A binder to this site on the anti-sigma factor antagonist from Actinomadura faces two kinds of chemistry at once. The surface is mostly helical, and small or hydrophobic side chains lie beside several positively charged arginines. Covering the nonpolar part without stranding those charges is the problem set for a 112-residue nanobody. All structures and outcomes here come from computation, and none has been measured in the laboratory.

Target sequence: MTSADRPAPPTGLSRERRPGATVVALRGELDMATAPALREALRIALRDPGALVVIDLADVTFCDASGLALLVGTRRRTEREGAAVVLAAPRPHLARLLEISGLDRYFSVHRTVEAAGLAGPGGGSAAA

Starting nanobody: EVQLVESGGGLVQAGGSLRLSCVASGITGDIIGMAWYRQPPGNERDWVATIVGRYTEYADSVKGRFTVSRDNAKNTLYLQMNSLEPEDTATYYCWDDDYDIWGQGTLVTVSS

Modelled complex:
Amino acid sequence: MTSADRPAPPTGLSRERRPGATVVALRGELDMATAPALREALRIALRDPGALVVIDLADVTFCDASGLALLVGTRRRTEREGAAVVLAAPRPHLARLLEISGLDRYFSVHRTVEAAGLAGPGGGSAAA
Amino acid sequence: EVQLVESGGGLVQAGGSLRLSCVASGITGDIIGMAWYRQPPGNERDWVATIVGRYTEYADSVKGRFTVSRDNAKNTLYLQMNSLEPEDTATYYCWDDDYDIWGQGTLVTVSS
């Protein structure tokens, strides 16, 4: 049984502020149907983001070009507020899509949220 | 101010080709992800194509006929439209997720 055979988590996000980082966990499908609501939720969740944002992708079960655009747009908006953005724990399909798109060189991608956050104040990107 | 300006629309006969351009001005950094949408007369805006990095996706109705591309040196997104059909008649818009902005649109009319 593959992950495609199990019910997807409901699309959404949750946010956790930590010392030195804001962690946003995305869930479900990142695609054209879900991106508008997720974009607005991310804008709200990432107001005053501090120095580092970790986007936790462990529960993202599907992503297409619209989902990738959502991640790119989120990084650009957040960096204009002075925060670095890193990605954590993409499943194999999303990791492959990041590689095919070339976005694995655009984003700092980490295996775990812990790895992404270990740089402490001023950066998680070095842990890639 | 960040602005997106589309151009290249016009009247074309079925079977013809057009290339649309979307010039982004006022941005800092490279254009990484952008999309084309279209709004047929009297209808809602429909997704056409997205480019993010090197990855592209297309609506089923345009696959094989339309190609999206990007020139970061010119901050320009392109839509090459071939084998145009009357159903492709619409105002075409480019869109940037980062700034959540749209261009003013360029009208494409495909006559039968």

Residues are numbered sequentially along each chain, not by an antibody convention. Every edit is made to the nanobody and compared with the running best, which is initially the starting design.

The first trial is V52H, in CDR2, where the valine nestles against target A65, L68, A69 and L103. The variant scores far below the running best, and no reliable binding pose emerges. Histidine is larger and more polar than valine, and probably fits poorly against this close nonpolar surface.

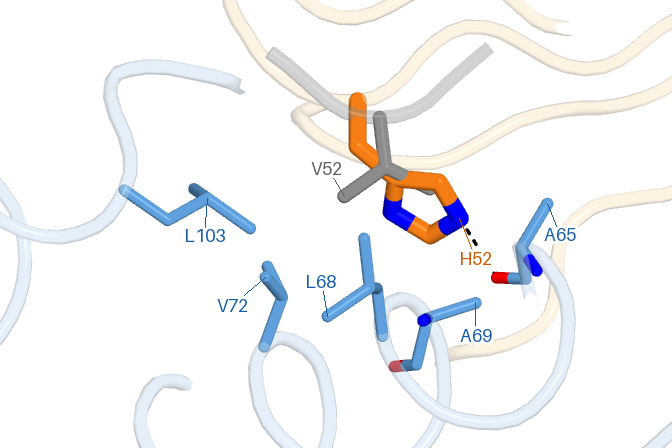
V52H with target A65, L68, A69 and L103; in the close-ups the old side chain is gray, the new one orange and target residues blue. The close-ups each come from a single predicted structure, whose polar contacts are dashed; the text follows the consensus of the predictions, so the two can differ.

E57Y alters a CDR2 glutamate that rests on target D64 and A65 and hydrogen-bonds to the A65 backbone, despite sharing the negative charge of D64. This design also scores far below the running best. Its placement is uncertain, but a plausible reading is that removing the repulsion cannot compensate for replacing the hydrogen-bonding carboxylate with a bulky ring.

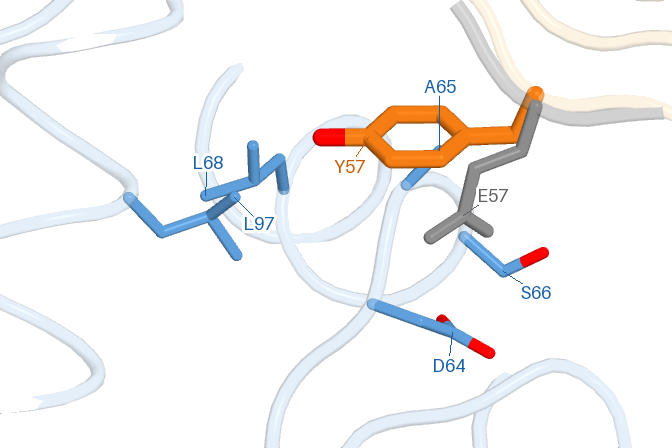
E57Y laid onto the earlier design's pose, near target D64, A65 and S66.

R54E reverses a charge in CDR2. The arginine touches target S101, shares a backbone-to-backbone hydrogen bond with it, and lies near the like-charged target R105. The score stays level. Glutamate keeps both S101 contacts and adds a salt bridge to R105, whose benefit may be offset by the cost of drawing charged groups away from water.

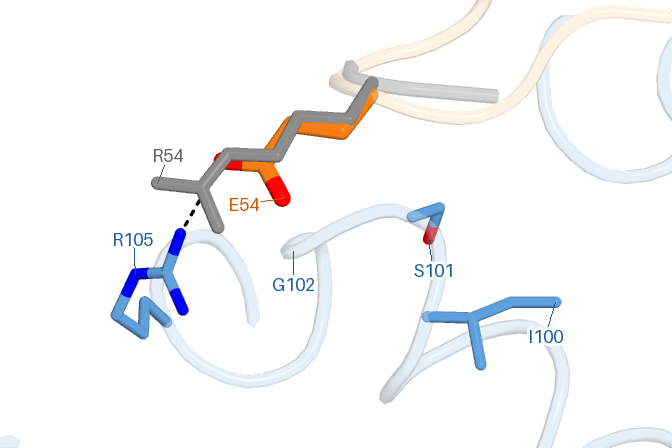
R54E beside target S101 and R105.

E57K puts a positive charge in place of the glutamate that contacts target D64 and A65. The result scores far below the running best, with no dependable pose. Although lysine could in principle pair with D64, it cannot accept a hydrogen bond from the A65 backbone, which may matter more.

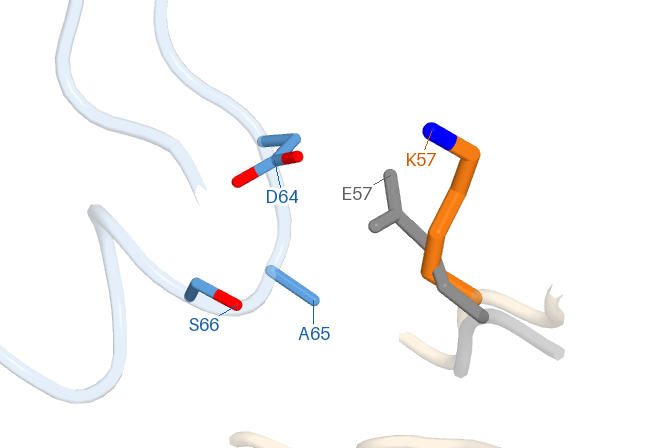
E57K with target D64, A65 and S66.

In CDR3, Y99F removes the hydroxyl from a tyrosine lying against target R80. The two designs score about the same. Phenylalanine still meets R80, although binder V52 loses touch with target L103, so the hydroxyl seems dispensable in this background.

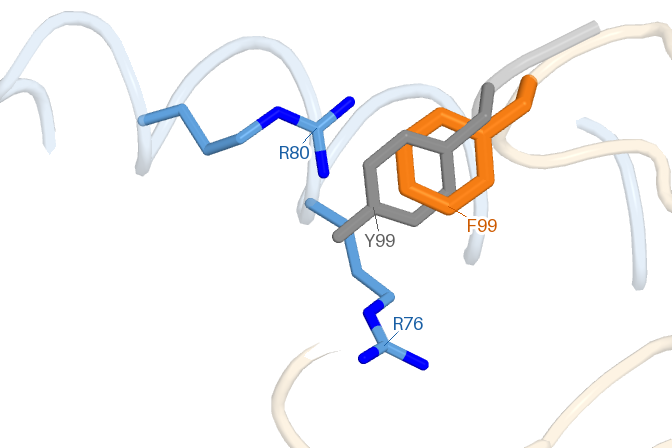
Y99F with target R76 and R80.

Y99L replaces the same ring, the neighbor of target R80, with an aliphatic side chain. Again the score is essentially unchanged. Leucine makes no consistent contact with the target, suggesting that the ring's packing contributes little at this stage.

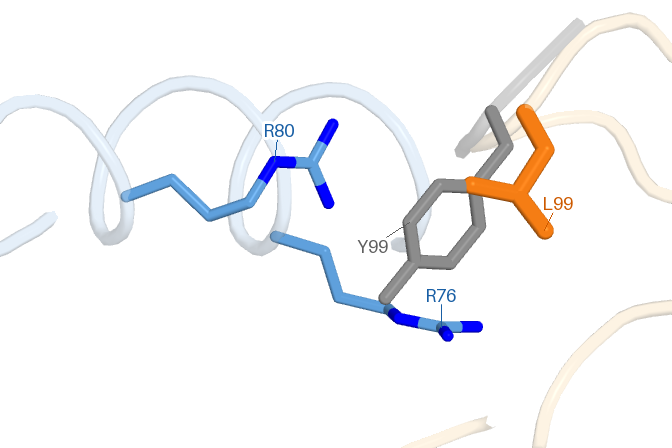
Y99L with target R76 and R80.

D97Y changes a well-connected CDR3 aspartate, which forms salt bridges with target R39 and R77, packs against R39 and A69, and hydrogen-bonds to R77 through its backbone. The variant scores below the running best. Tyrosine touches target A69 and S66 and hydrogen-bonds to the latter, apparently a poor exchange for two charge pairs.

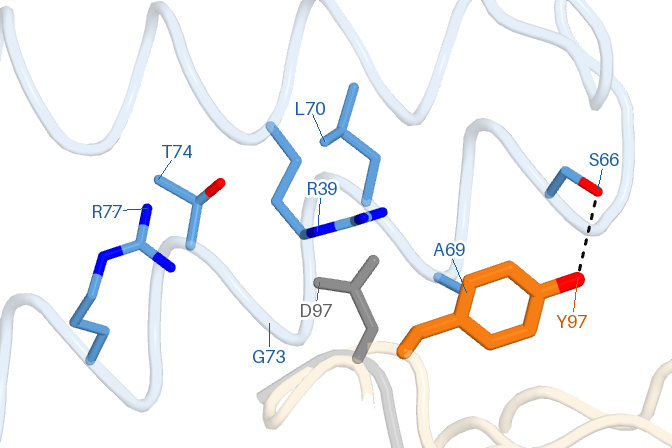
D97Y among target R39, S66, A69 and R77.

Y55D substitutes a small acid for the CDR2 tyrosine that covers target A65, L97 and S101. It scores far below the running best, and the complex cannot be modelled with confidence. The likely cause is lost nonpolar contact, compounded by a charge with no evident partner.

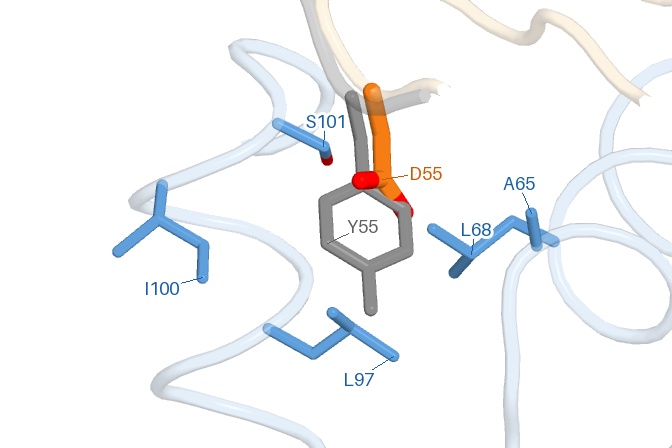
Y55D facing target A65, L97 and S101.

D97I offers a branched hydrocarbon where the aspartate bridges target R39 and R77. The score falls below that of the running best. Isoleucine retains contact with target A69 and makes a backbone hydrogen bond to R39, but both salt bridges disappear. Binder D98 also loses its hydrogen bond to target R77, and binder Y99 leaves target R80. As with tyrosine, the missing negative charge is the probable reason.

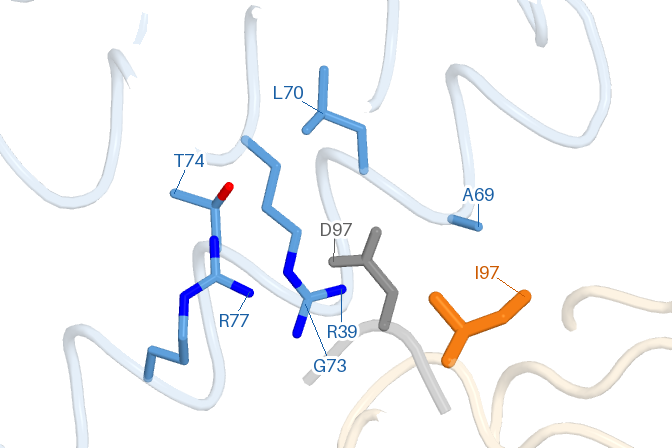
D97I with target R39, A69 and R77.

E57D shortens by one methylene the acid that contacts target D64 and hydrogen-bonds to the A65 backbone. This scores below the running best. Aspartate remains close to the like charge of D64 but loses the packing and the hydrogen bond. Taken with tyrosine and lysine, it suggests that this position needs both the carboxylate and the reach of glutamate.

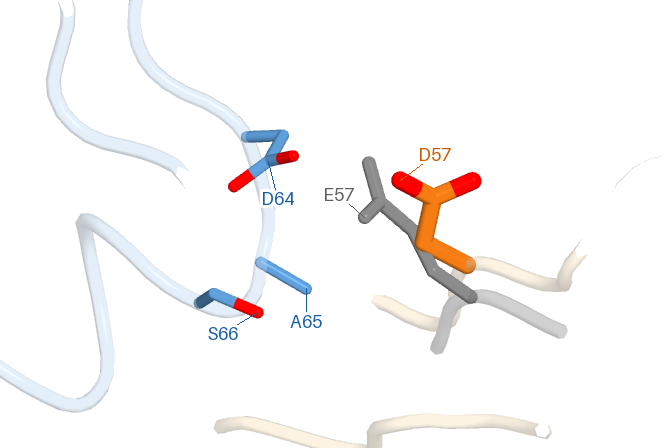
E57D next to target D64 and A65.

D98E lengthens a CDR3 acid that packs on target R76, forms salt bridges with R76 and R80, and makes a backbone hydrogen bond to R77. The design scores above the running best and takes its place. Glutamate preserves all these interactions and also packs against R80, although binder V52 loses contact with target A69 and L103. The extra methylene probably lets the acid lie more fully along the arginines.

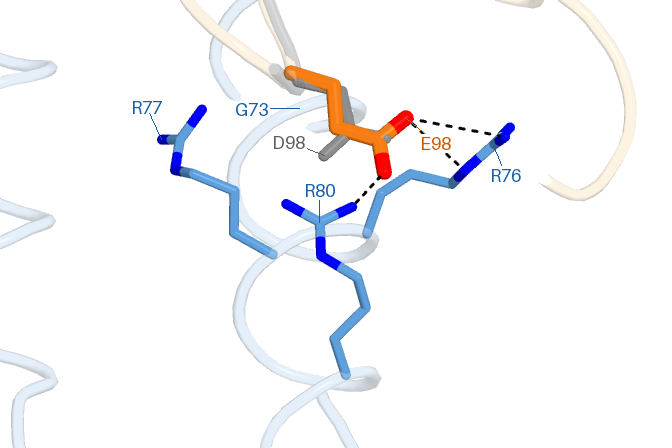
D98E with target R76, R77 and R80.

With E98 in place, D97E extends the neighboring aspartate, which still bridges target R39 and R77, hydrogen-bonds to R77 and touches A69. It scores above the running best and is carried forward. The glutamate keeps those contacts and reaches target L70, while binder V52 regains target A69 and binder Y55 gains target L68. Unlike tyrosine or isoleucine, it adds packing without surrendering charge, which plausibly explains the gain.

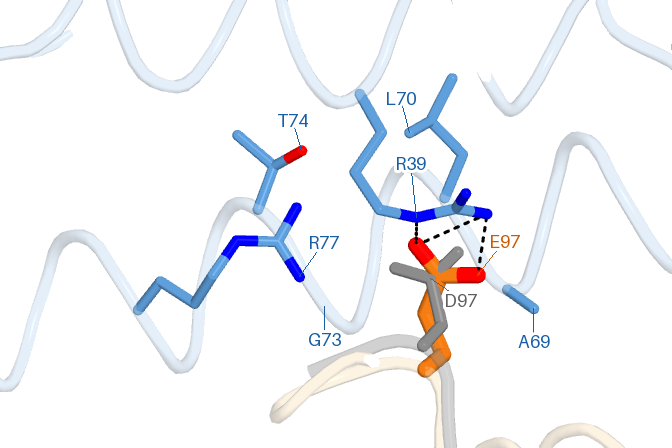
D97E among target R39, A69, L70 and R77.

Y99T is tried in this D97E/D98E background, where the tyrosine both packs against target R80 and hydrogen-bonds to it. The variant scores far below the running best. Threonine has no lasting target contact, binder E97 loses its salt bridge and hydrogen bond to target R77, and binder D100 loses a salt bridge to target R43. Leucine gave up R80 earlier without penalty, so that loss alone is an incomplete explanation. The β-branched threonine may distort CDR3, or the tyrosine may matter more in the altered loop.

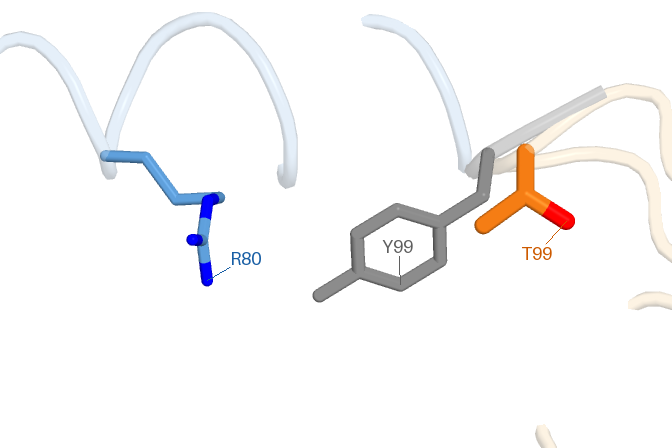
Y99T beside target R80.

In CDR1, I32L exchanges isomers at a residue touching target V72 and Y106. The variant scores on a par with the running best and is not retained. Leucine meets the same two residues, so either branching pattern appears acceptable.

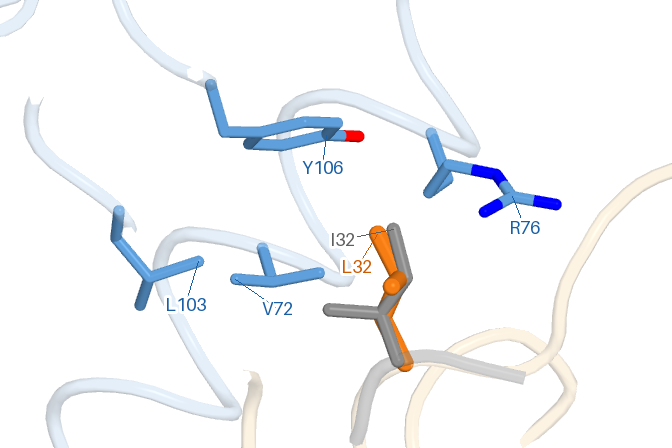
I32L with target V72 and Y106.

V52W introduces a large aromatic group at the valine now packed against target A65, L68 and A69. It scores far below the running best, and no convincing pose is found. Since both histidine and the more hydrophobic tryptophan fare badly, limited room is the simplest shared explanation.

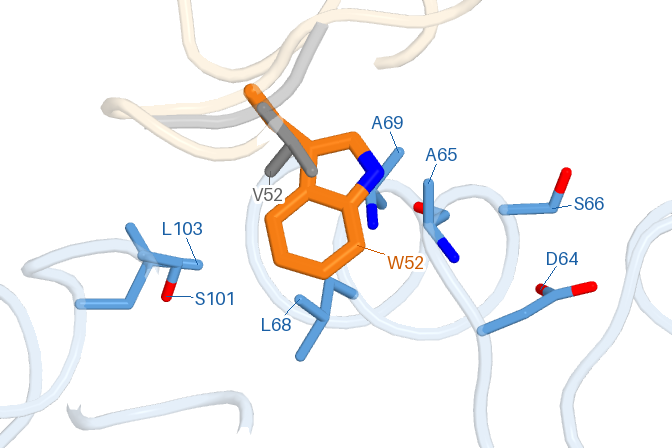
V52W laid onto the earlier design's pose, with target A65, L68 and A69.

G29Y adds a side chain to a CDR1 glycine that only grazes target R76. This design scores above the running best and replaces it. The tyrosine makes no persistent target contact, so direct packing does not explain the result. Nearby, binder I31 takes over target Y106 from binder I32, which now meets target R76, and binder D30 loses its backbone hydrogen bond to R76. Binder D100 also switches its salt bridge from target R43 to R39. Replacing a flexible glycine may favor a different CDR1 conformation.

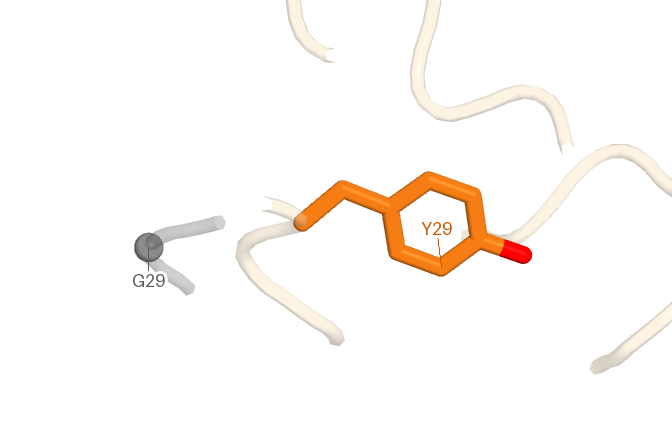
G29Y with the old binder laid onto the new pose, where no target residue is close enough to be drawn.

The best design overall is G29Y/D97E/D98E, which scores far above the starting nanobody and has a confidently predicted interface.

Final nanobody: EVQLVESGGGLVQAGGSLRLSCVASGITYDIIGMAWYRQPPGNERDWVATIVGRYTEYADSVKGRFTVSRDNAKNTLYLQMNSLEPEDTATYYCWDEEYDIWGQGTLVTVSS

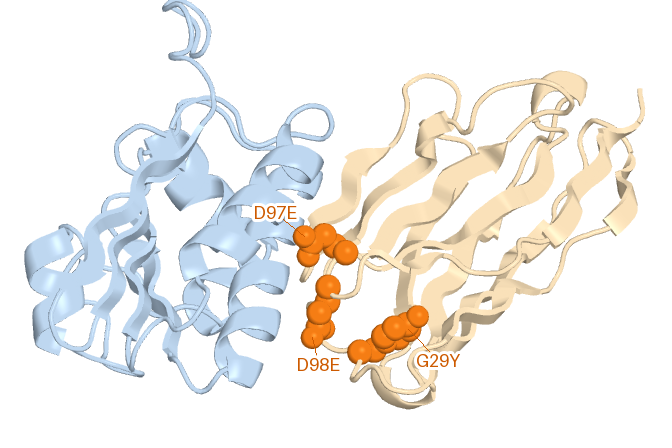
The final complex, with the target pale blue, the binder pale orange and the side chains that differ from the start as orange spheres.

For this target, the predictions favor acidic CDR3 side chains facing the arginines: glutamate at binder position 97 for target R39 and R77, and at 98 for target R76 and R80. In CDR2 they favor a compact valine at 52 and tyrosine at 55 over the nonpolar patch around target A65 and L68, with glutamate at 57 reaching the A65 backbone. Tyrosine at binder position 29 appears to help indirectly, while 32 accepts isoleucine or leucine and 54 accepts either charge. Position 99 tolerates phenylalanine or leucine in the starting loop, but tyrosine is the supported choice beside the two glutamates. The predictions argue against bulky rings at 52, a small acid at 55, uncharged residues at 97, threonine at 99, and a shorter, aromatic or positive replacement at 57.